# Designing a minibinder against UPF0235 protein HXX25_12415

The target is UPF0235 protein HXX25_12415, from Alphaproteobacteria.

Target sequence: MPALKPAGFSISVRLTPNARRDSLDGWETDADGQDVLRAHVRAVPEKGKANAALVKLLAKRMGIGKTRLTLTRGQTSRIKTIAIACEAGEAGALAAKLTEADT

Starting binder sequence: MSDIERLEAFIEILEEEQKIYSRALRRAFRALDRAEGGREERRAQRNFRRALRRADRFDNFIQSLVDRLEEMKEAEAEEANQ

The two are predicted to dock like this:
Amino acid sequence: MPALKPAGFSISVRLTPNARRDSLDGWETDADGQDVLRAHVRAVPEKGKANAALVKLLAKRMGIGKTRLTLTRGQTSRIKTIAIACEAGEAGALAAKLTEADT
Amino acid sequence: MSDIERLEAFIEILEEEQKIYSRALRRAFRALDRAEGGREERRAQRNFRRALRRADRFDNFIQSLVDRLEEMKEAEAEEANQ
């Protein structure tokens, strides 16, 4: 589970642009032992379009607005770090919505 | 300009404004993270909650317009299909 902070949590995402559909495809563990959420978006990678689509997809999955999500690392990298602003009591429920893979 | 096109343009403008709310929320989060306890921390917590509520209200407003836009497009598609 992601580490909790007083006002939110962060996740790592592996983003594949130019996909057939937008989807969250489950968690994997990288070579360093870090959990990484796999994501696909239809959007092209150029001009931040894939990043914007990822944020929209995550926000929709968690049932929260886009303003709560910040891309803090990986602007031009396949691996992104997304910070999610929330009250501490919400963090577990929001993180749980990300464990289900799309069909 | 159609009603669908007008609403799309309006939503685009509002989505640019989301960045203002996102920056404000991030600033409030950082202030809370830096707070050293006591009155400073309590004030930072209140400021963070306020920023979060404002961001949520703005995002909910945009979402309501997006939902309306989807309804209009579905109605247009059904009419074209008859």
């Amino acid at each position: 589970m992601p580490a909790l902070k007083p006002a939110g949590f962060s996740i790592s995402v592996r983003l594949t642009p130019n996909a057939r559909r937008d989807s969250l495809d489950g968690w994997e563990t990288d070579a360093d032992g870090q959990d990484v959420l796999r994501a696909h978006v239809r959007a092209v990678p150029e001009k931040g379009k894939a990043n914007a689509a990822l944020v929209k997809l995550l926000a929709k999955r968690m049932g929260i607005g886009k303003t709560r999500l910040t891309l803090t690392r990986g602007q031009t990298s396949r691996i992104k770090t997304i910070a999610i602003a929330c009250e501490a009591g919400e963090a577990g429920a929001l993180a749980a919505k990300l464990t289900e893979a799309d069909t | 300009m159609s009603d669908i096109e007008r609403l799309e343009a309006f939503i685009e403008i509002l989505e640019e404004e989301q960045k203002i709310y996102s920056r404000a929320l991030r600033r409030a989060f950082r202030a809370l993270d830096r707070a050293e306890g006591g009155r400073e921390e309590r004030r930072a917590q209140r400021n963070f909650r306020r920023a979060l509520r404002r961001a949520d209200r703005f995002d909910n407003f945009i979402q309501s317009l997006v939902d309306r836009l989807e309804e209009m497009k579905e109605a247009e598609a059904e009419e074209a299909n008859q």

All structures and binding effects described here are computed, not measured.

## 1. R26T and V66E

Q: Do R26T and V66E together reduce the starting binder's predicted affinity?

A: No, affinity seems to increase. On binder helix 1, Arg26 rests against target Thr70, which the shorter threonine only grazes. Binder position 66, on helix 2, has no lasting contact as valine or glutamate. Binder Ala55 gains contact with target Thr67, while binder Gln18, Ser22 and Leu25 lose contacts with the target's Lys66–Arg68 stretch. These shifts do not explain the gain or single out either replacement. Both enter the reference, the best design so far, from which each next variant is made.

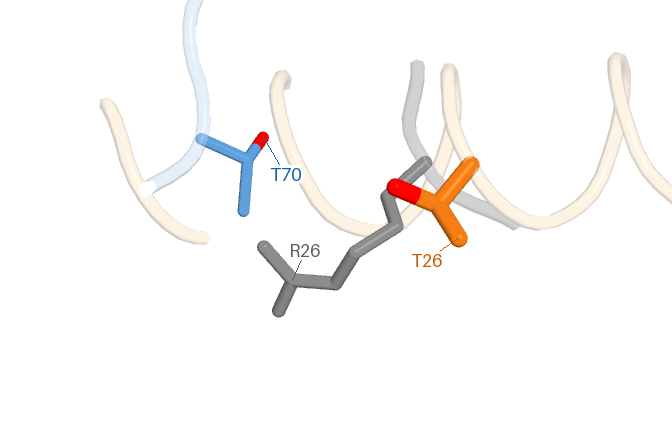
R26T beside target Thr70, with the old side chain gray, the new one orange and target residues blue. These views use one predicted model apiece and draw its polar contacts as dashes; the description keeps to bonds found in a majority of the models.

## 2. Q45E and E66M

Q: Is the variant with Q45E and E66M predicted to be the better binder?

A: No, predicted worse. On binder helix 2, position 45 loses its faint contact with target Leu4, and position 66 still has no steady partner. Binder Arg49 loses its salt bridge to target Glu87, a plausible cost for which either replacement could be responsible.

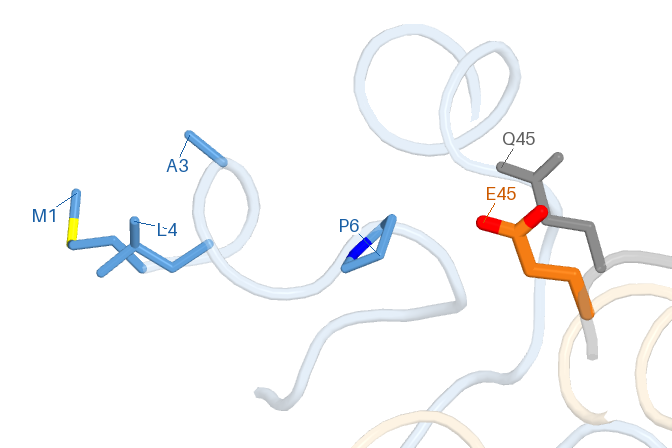
Q45E with target Met1, Ala3, Leu4 and Pro6.

## 3. Q18N

Q: In which direction is Q18N predicted to shift affinity?

A: Downward; affinity likely drops. At this site on binder helix 1, both glutamine and asparagine touch and hydrogen-bond to target Thr67. Asparagine offers the same amide on a shorter chain, but the unchanged contacts leave the drop unexplained.

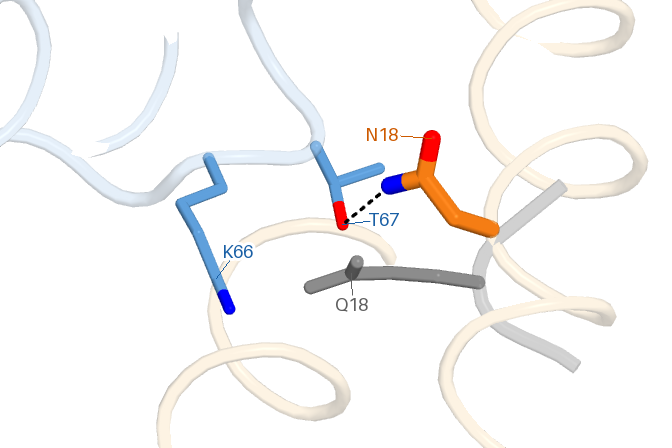
Q18N with target Lys66 and Thr67.

## 4. L25I

Q: Were the binder to carry L25I, how would it fare?

A: Likely worse than the reference. Binder Leu25, on helix 1, lies against target Ala85, whereas isoleucine meets target Thr67, as binder Tyr21 now does too. The salt bridge from binder Arg49 to target Glu87 disappears. Branching closer to the backbone may keep isoleucine from filling leucine's place.

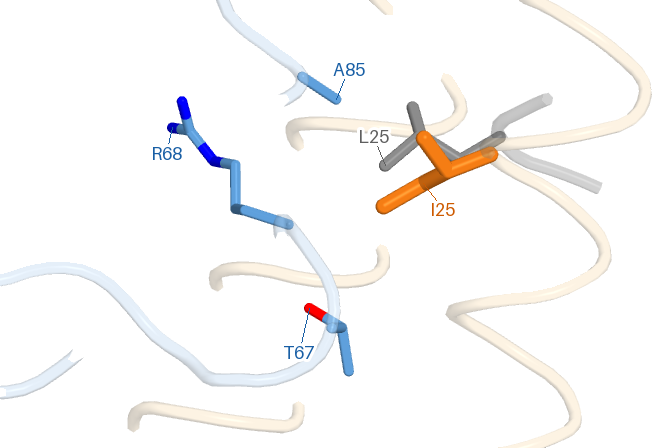
L25I with target Thr67, Arg68 and Ala85.

## 5. D59H

Q: Does D59H reduce the binder's predicted affinity?

A: Yes, affinity seems to decrease sharply. Binder Asp59, on helix 2, nestles against target Gly65 and Thr67, hydrogen-bonding to the backbone of target Lys66 and Thr67 and to that threonine's side chain. With histidine, the binder cannot be placed reliably. A compact carboxylate suits exposed backbone NH groups at the start of a target helix, and a bulkier, mostly neutral ring probably cannot substitute.

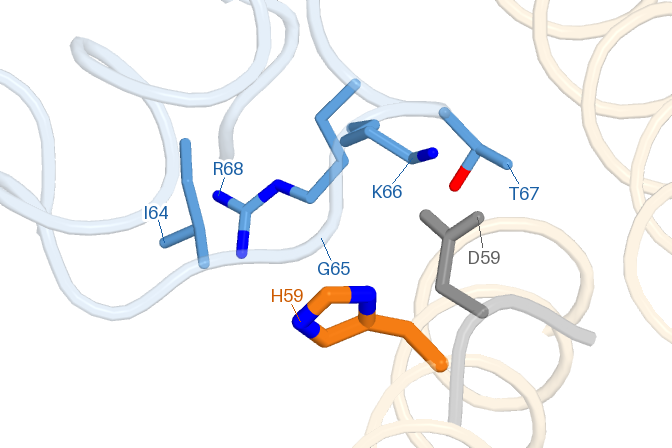
D59H with target Ile64 through Arg68.

## 6. F58M

Q: Is the F58M variant predicted to be the better binder?

A: No, predicted worse. Binder Phe58, on helix 2, only brushes target Thr67, and methionine makes no lasting contact. Binder Leu52 separates from target Ala85 and Cys86, while target Thr67 loses binder Ala55 and gains binder Ser22. The aromatic ring may help by holding its neighbors in position.

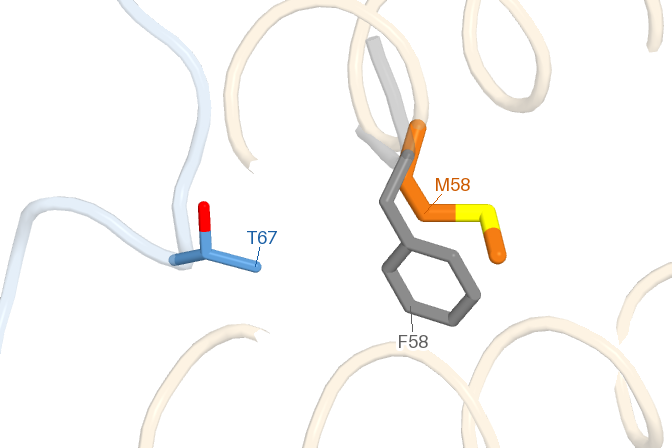
F58M with target Thr67.

## 7. A55V and D56N

Q: In which direction are A55V and D56N together predicted to shift affinity?

A: Downward; affinity likely drops steeply. In the reference's helix 2, Ala55 sits against target Thr67 and Asp56 forms a salt bridge with target Arg68. The variant has no trustworthy bound arrangement. Valine may crowd a close fit and asparagine removes the bridge's negative charge, but their effects cannot be separated here.

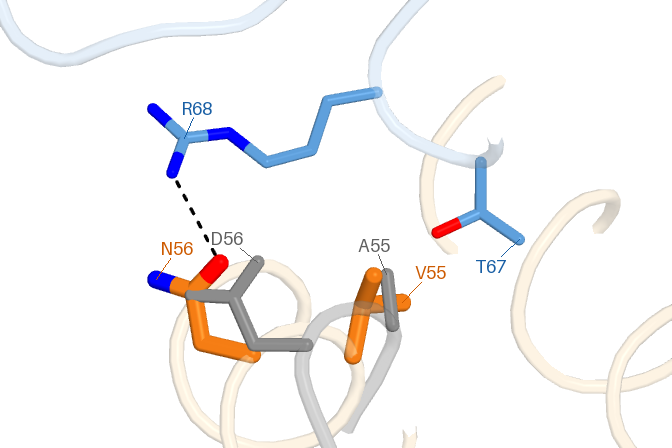
A55V and D56N with target Thr67 and Arg68.

## 8. D59S

Q: Were the binder to carry D59S, how would it fare?

A: Likely far worse than the reference. Binder Asp59 hydrogen-bonds to target Lys66 and Thr67, but with serine the binder's placement becomes uncertain. Being small and polar appears insufficient, perhaps because a hydroxyl lacks the carboxylate's charge and reach.

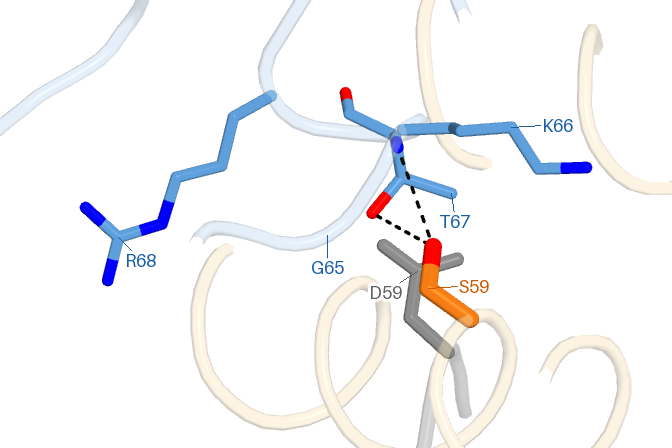
D59S with target Gly65 through Arg68.

## 9. E66Q

Q: Does E66Q reduce the binder's predicted affinity?

A: Yes, affinity seems to decrease. Neither side chain at binder position 66 contacts the target steadily, though binder Ala55 parts from target Thr67. Glutamine keeps roughly the shape but removes the charge, suggesting that glutamate offers a longer-range attraction, possibly to target Lys66.

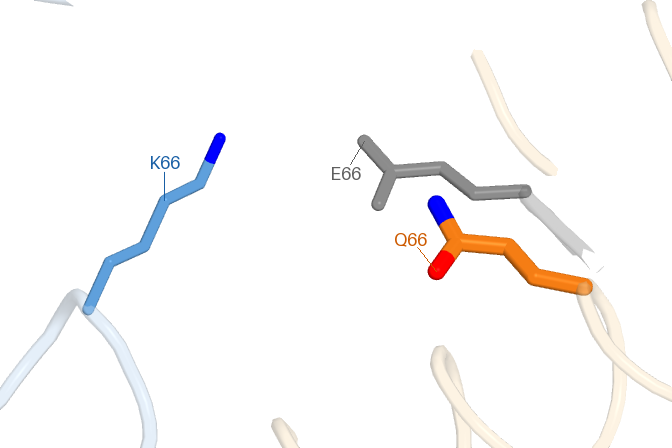
Binder replacement E66Q with target Lys66.

## 10. D59L

Q: Is the D59L variant predicted to be the better binder?

A: No, predicted far worse. No dependable binding position emerges. Leucine branches like aspartate, but its nonpolar side chain cannot make binder Asp59's hydrogen bonds to target Lys66 and Thr67. Together with histidine and serine, it points to a need for the carboxylate itself.

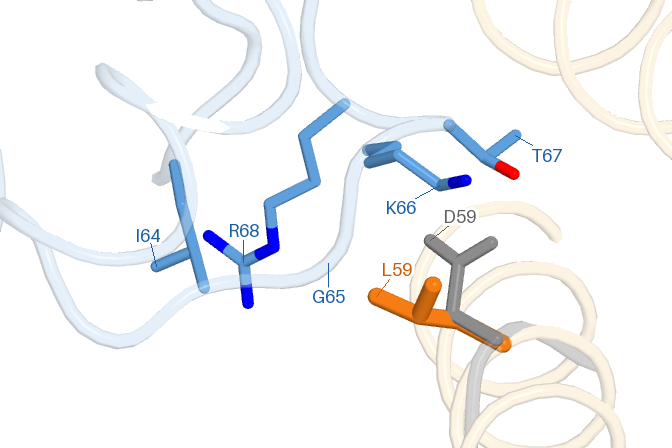
D59L laid onto the reference's pose, with target Ile64 through Arg68.

## 11. D56F

Q: In which direction is D56F predicted to shift affinity?

A: Downward; affinity likely drops a long way. Phenylalanine cannot form binder Asp56's salt bridge with target Arg68, and the model of the complex becomes unreliable. Both variants that remove this charge fare much worse, which suggests it matters, although added bulk may also contribute.

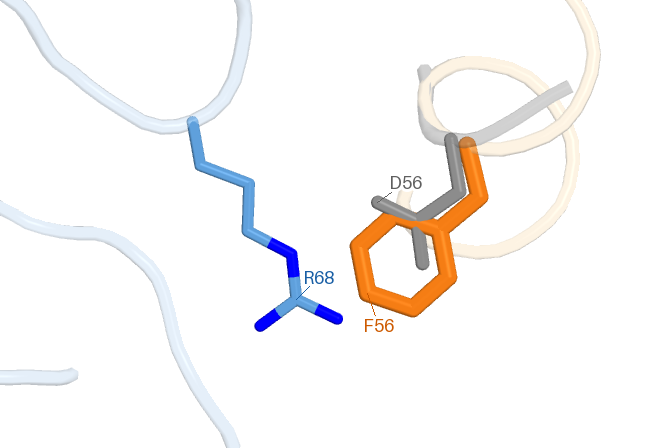
D56F laid onto the reference's pose, with target Arg68.

## 12. Q45I

Q: Were the binder to carry Q45I, how would it fare?

A: Likely on par with the reference. Binder Gln45 skims target Leu4, whereas isoleucine settles against the nonpolar ring of target Pro6. Binder Gln18 gains contact with target Lys66, and binder Leu32 touches target Lys5 and hydrogen-bonds to it through its own backbone. The added contacts bring no clear predicted benefit, so binder Gln45 stays.

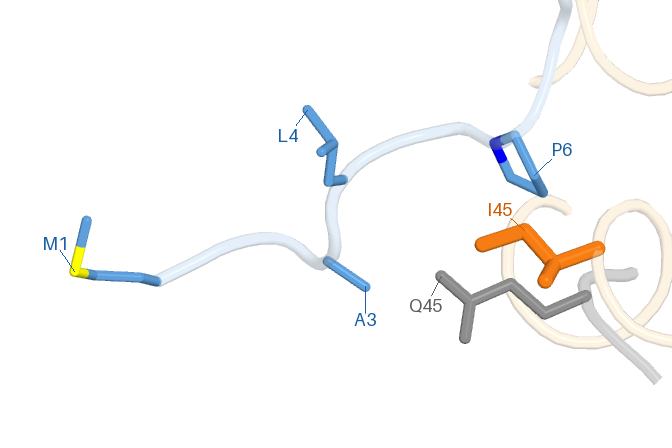
Q45I with target Met1, Ala3, Leu4 and Pro6.

## 13. I62L

Q: Does I62L reduce the binder's predicted affinity?

A: No, affinity seems to increase. Binder Ile62, on helix 2, has no persistent contact, while leucine lightly touches target Lys66. The backbone of binder Ala35 also gains a hydrogen bond to target Lys5. Leucine's different branching and greater preference for helices may improve the fit. I62L joins the reference.

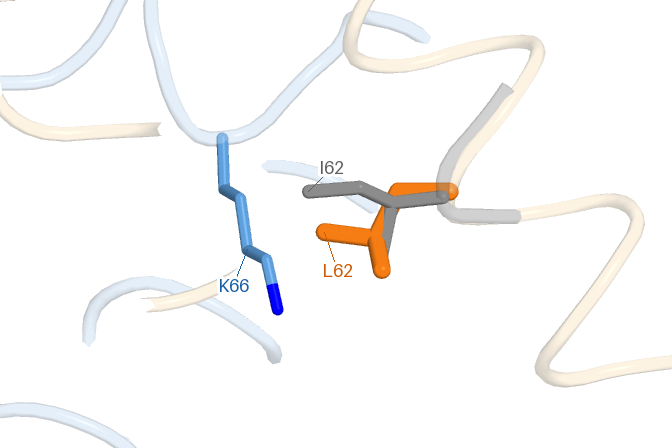
I62L with target Lys66.

## 14. L25W

Q: Is the L25W variant predicted to be the better binder?

A: No, predicted far worse. Tryptophan keeps binder Leu25's contact with target Ala85, and both it and binder Ser22 gain hydrogen bonds to the backbone of target Thr67. However, binder Gln18 and Ala35 lose their hydrogen bonds to target Thr67 and Lys5, respectively, and binder Leu52 leaves target Arg68. The large ring may disturb the surrounding fit.

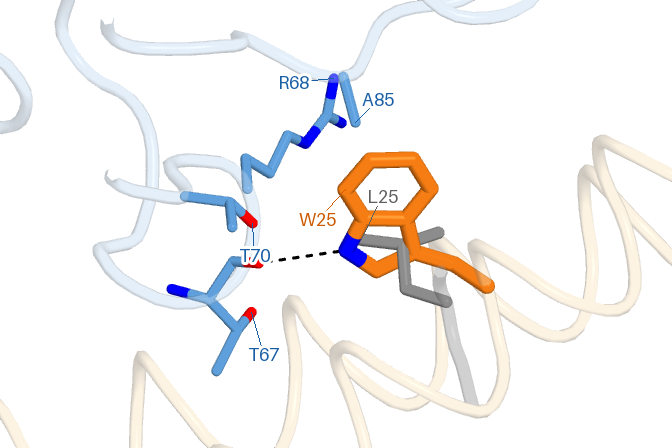
L25W with target Thr67, Arg68, Thr70 and Ala85.

## 15. F29Q

Q: In which direction is F29Q predicted to shift affinity?

A: Upward; affinity likely rises. Binder Phe29, on helix 1, leans on Ala7 in a target loop. Glutamine keeps that contact and adds a hydrogen bond to the alanine's backbone, while binder Gln45 settles against target Leu4. An amide probably suits exposed loop backbone better than a nonpolar ring does. F29Q joins the reference.

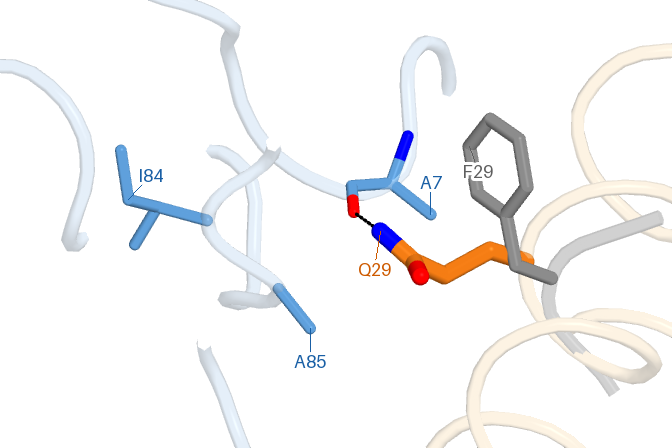
F29Q with target Ala7, Ile84 and Ala85.

## 16. D3E and T26R

Q: Were the binder to carry D3E and T26R, how would it fare?

A: Likely on par with the reference. Binder position 3, early in helix 1, engages no target residue steadily either way. Binder Thr26 grazes target Thr70, and arginine extends that light touch to target Thr72 and Ala83. Binder Gln29 gains a hydrogen bond to the backbone of target Ile84, without evident benefit. Neither replacement is kept.

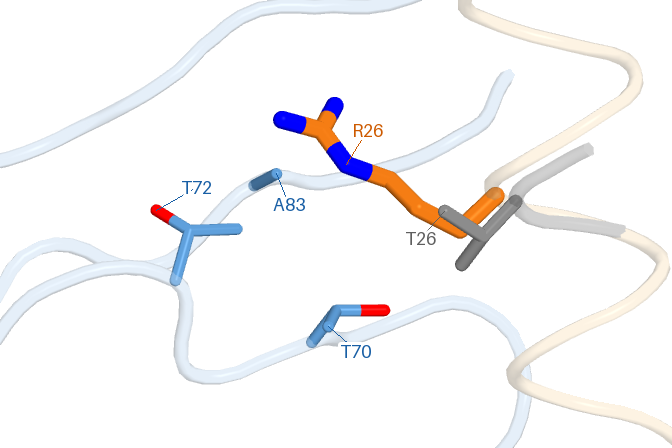
T26R with target Thr70, Thr72 and Ala83.

## 17. T26R

Q: Does T26R alone reduce the binder's predicted affinity?

A: No, affinity seems steady. Arginine meets target Thr70 more fully than threonine does, to no apparent advantage, so binder Thr26 stays. This tolerance suggests that V66E drove the first variant's gain, although the binder has since changed elsewhere.

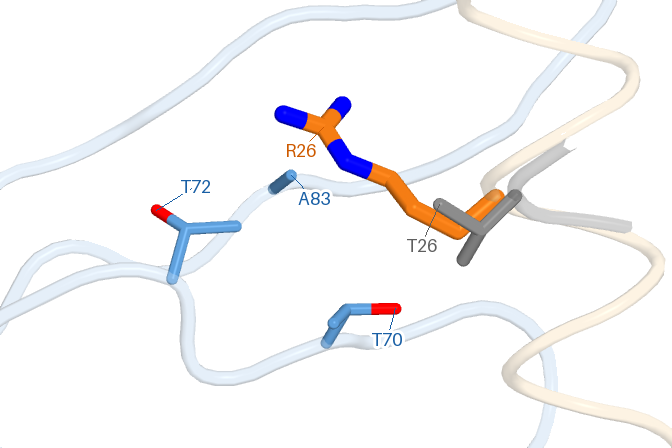
T26R beside target Thr70, Thr72 and Ala83.

## 18. Q63N

Q: Is the Q63N variant predicted to be the better binder?

A: No, predicted comparable. Neither amide at this site on binder helix 2 holds a target contact, which probably explains why shortening it matters little. Binder Gln63 stays.

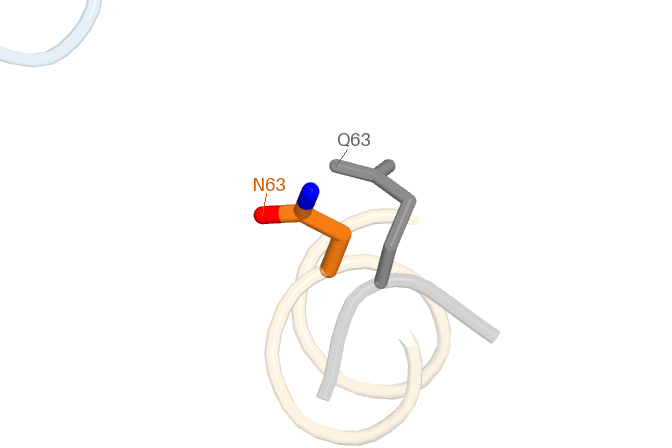
Q63N, with no target residue close enough to be drawn.

## The final design

The best design carries R26T, F29Q, I62L and V66E. It is predicted to bind far better than the starting binder, with a confidently modelled interface.

Final sequence: MSDIERLEAFIEILEEEQKIYSRALTRAQRALDRAEGGREERRAQRNFRRALRRADRFDNFLQSLEDRLEEMKEAEAEEANQ

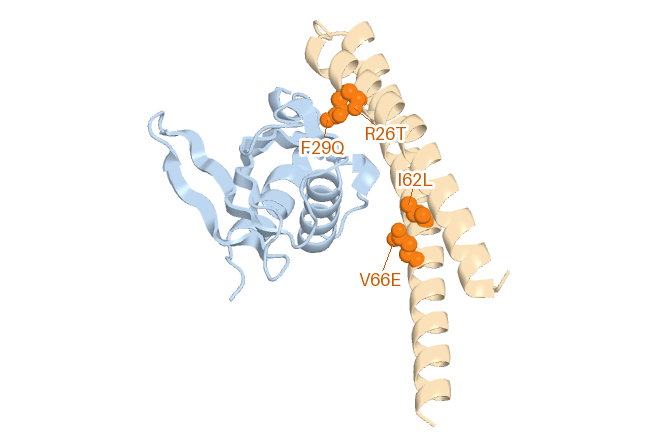
The final complex, with the target pale blue, the binder pale orange and side chains that differ from the start as orange spheres.

## What this target wants from a binder

Above all, the predictions favor aspartates on binder helix 2: Asp59 to hydrogen-bond with target Lys66 and Thr67, and Asp56 to pair with target Arg68. They also favor glutamate at binder position 66. In the final model, it and binder Glu15 form salt bridges with target Lys66, while binder Arg49 pairs with target Glu87.

Nonpolar binder residues Leu25, Phe48 and Leu52 cover the patch around target Ala85, although only Leu25 is tested. Elsewhere on the binder, the predictions prefer aromatic Phe58, leucine at 62, and glutamines at 18 and 29, which hydrogen-bond to target Thr67 and the backbone of target Ala7, respectively. Binder positions 3, 26 and 63 tolerate the replacements tried, and 45 tolerates isoleucine.

The predictions argue against removing the binder's acidic groups at 56, 59 or 66, shortening Gln18, or putting isoleucine or tryptophan at 25. They give no assurance that an added contact helps, especially when it displaces existing ones.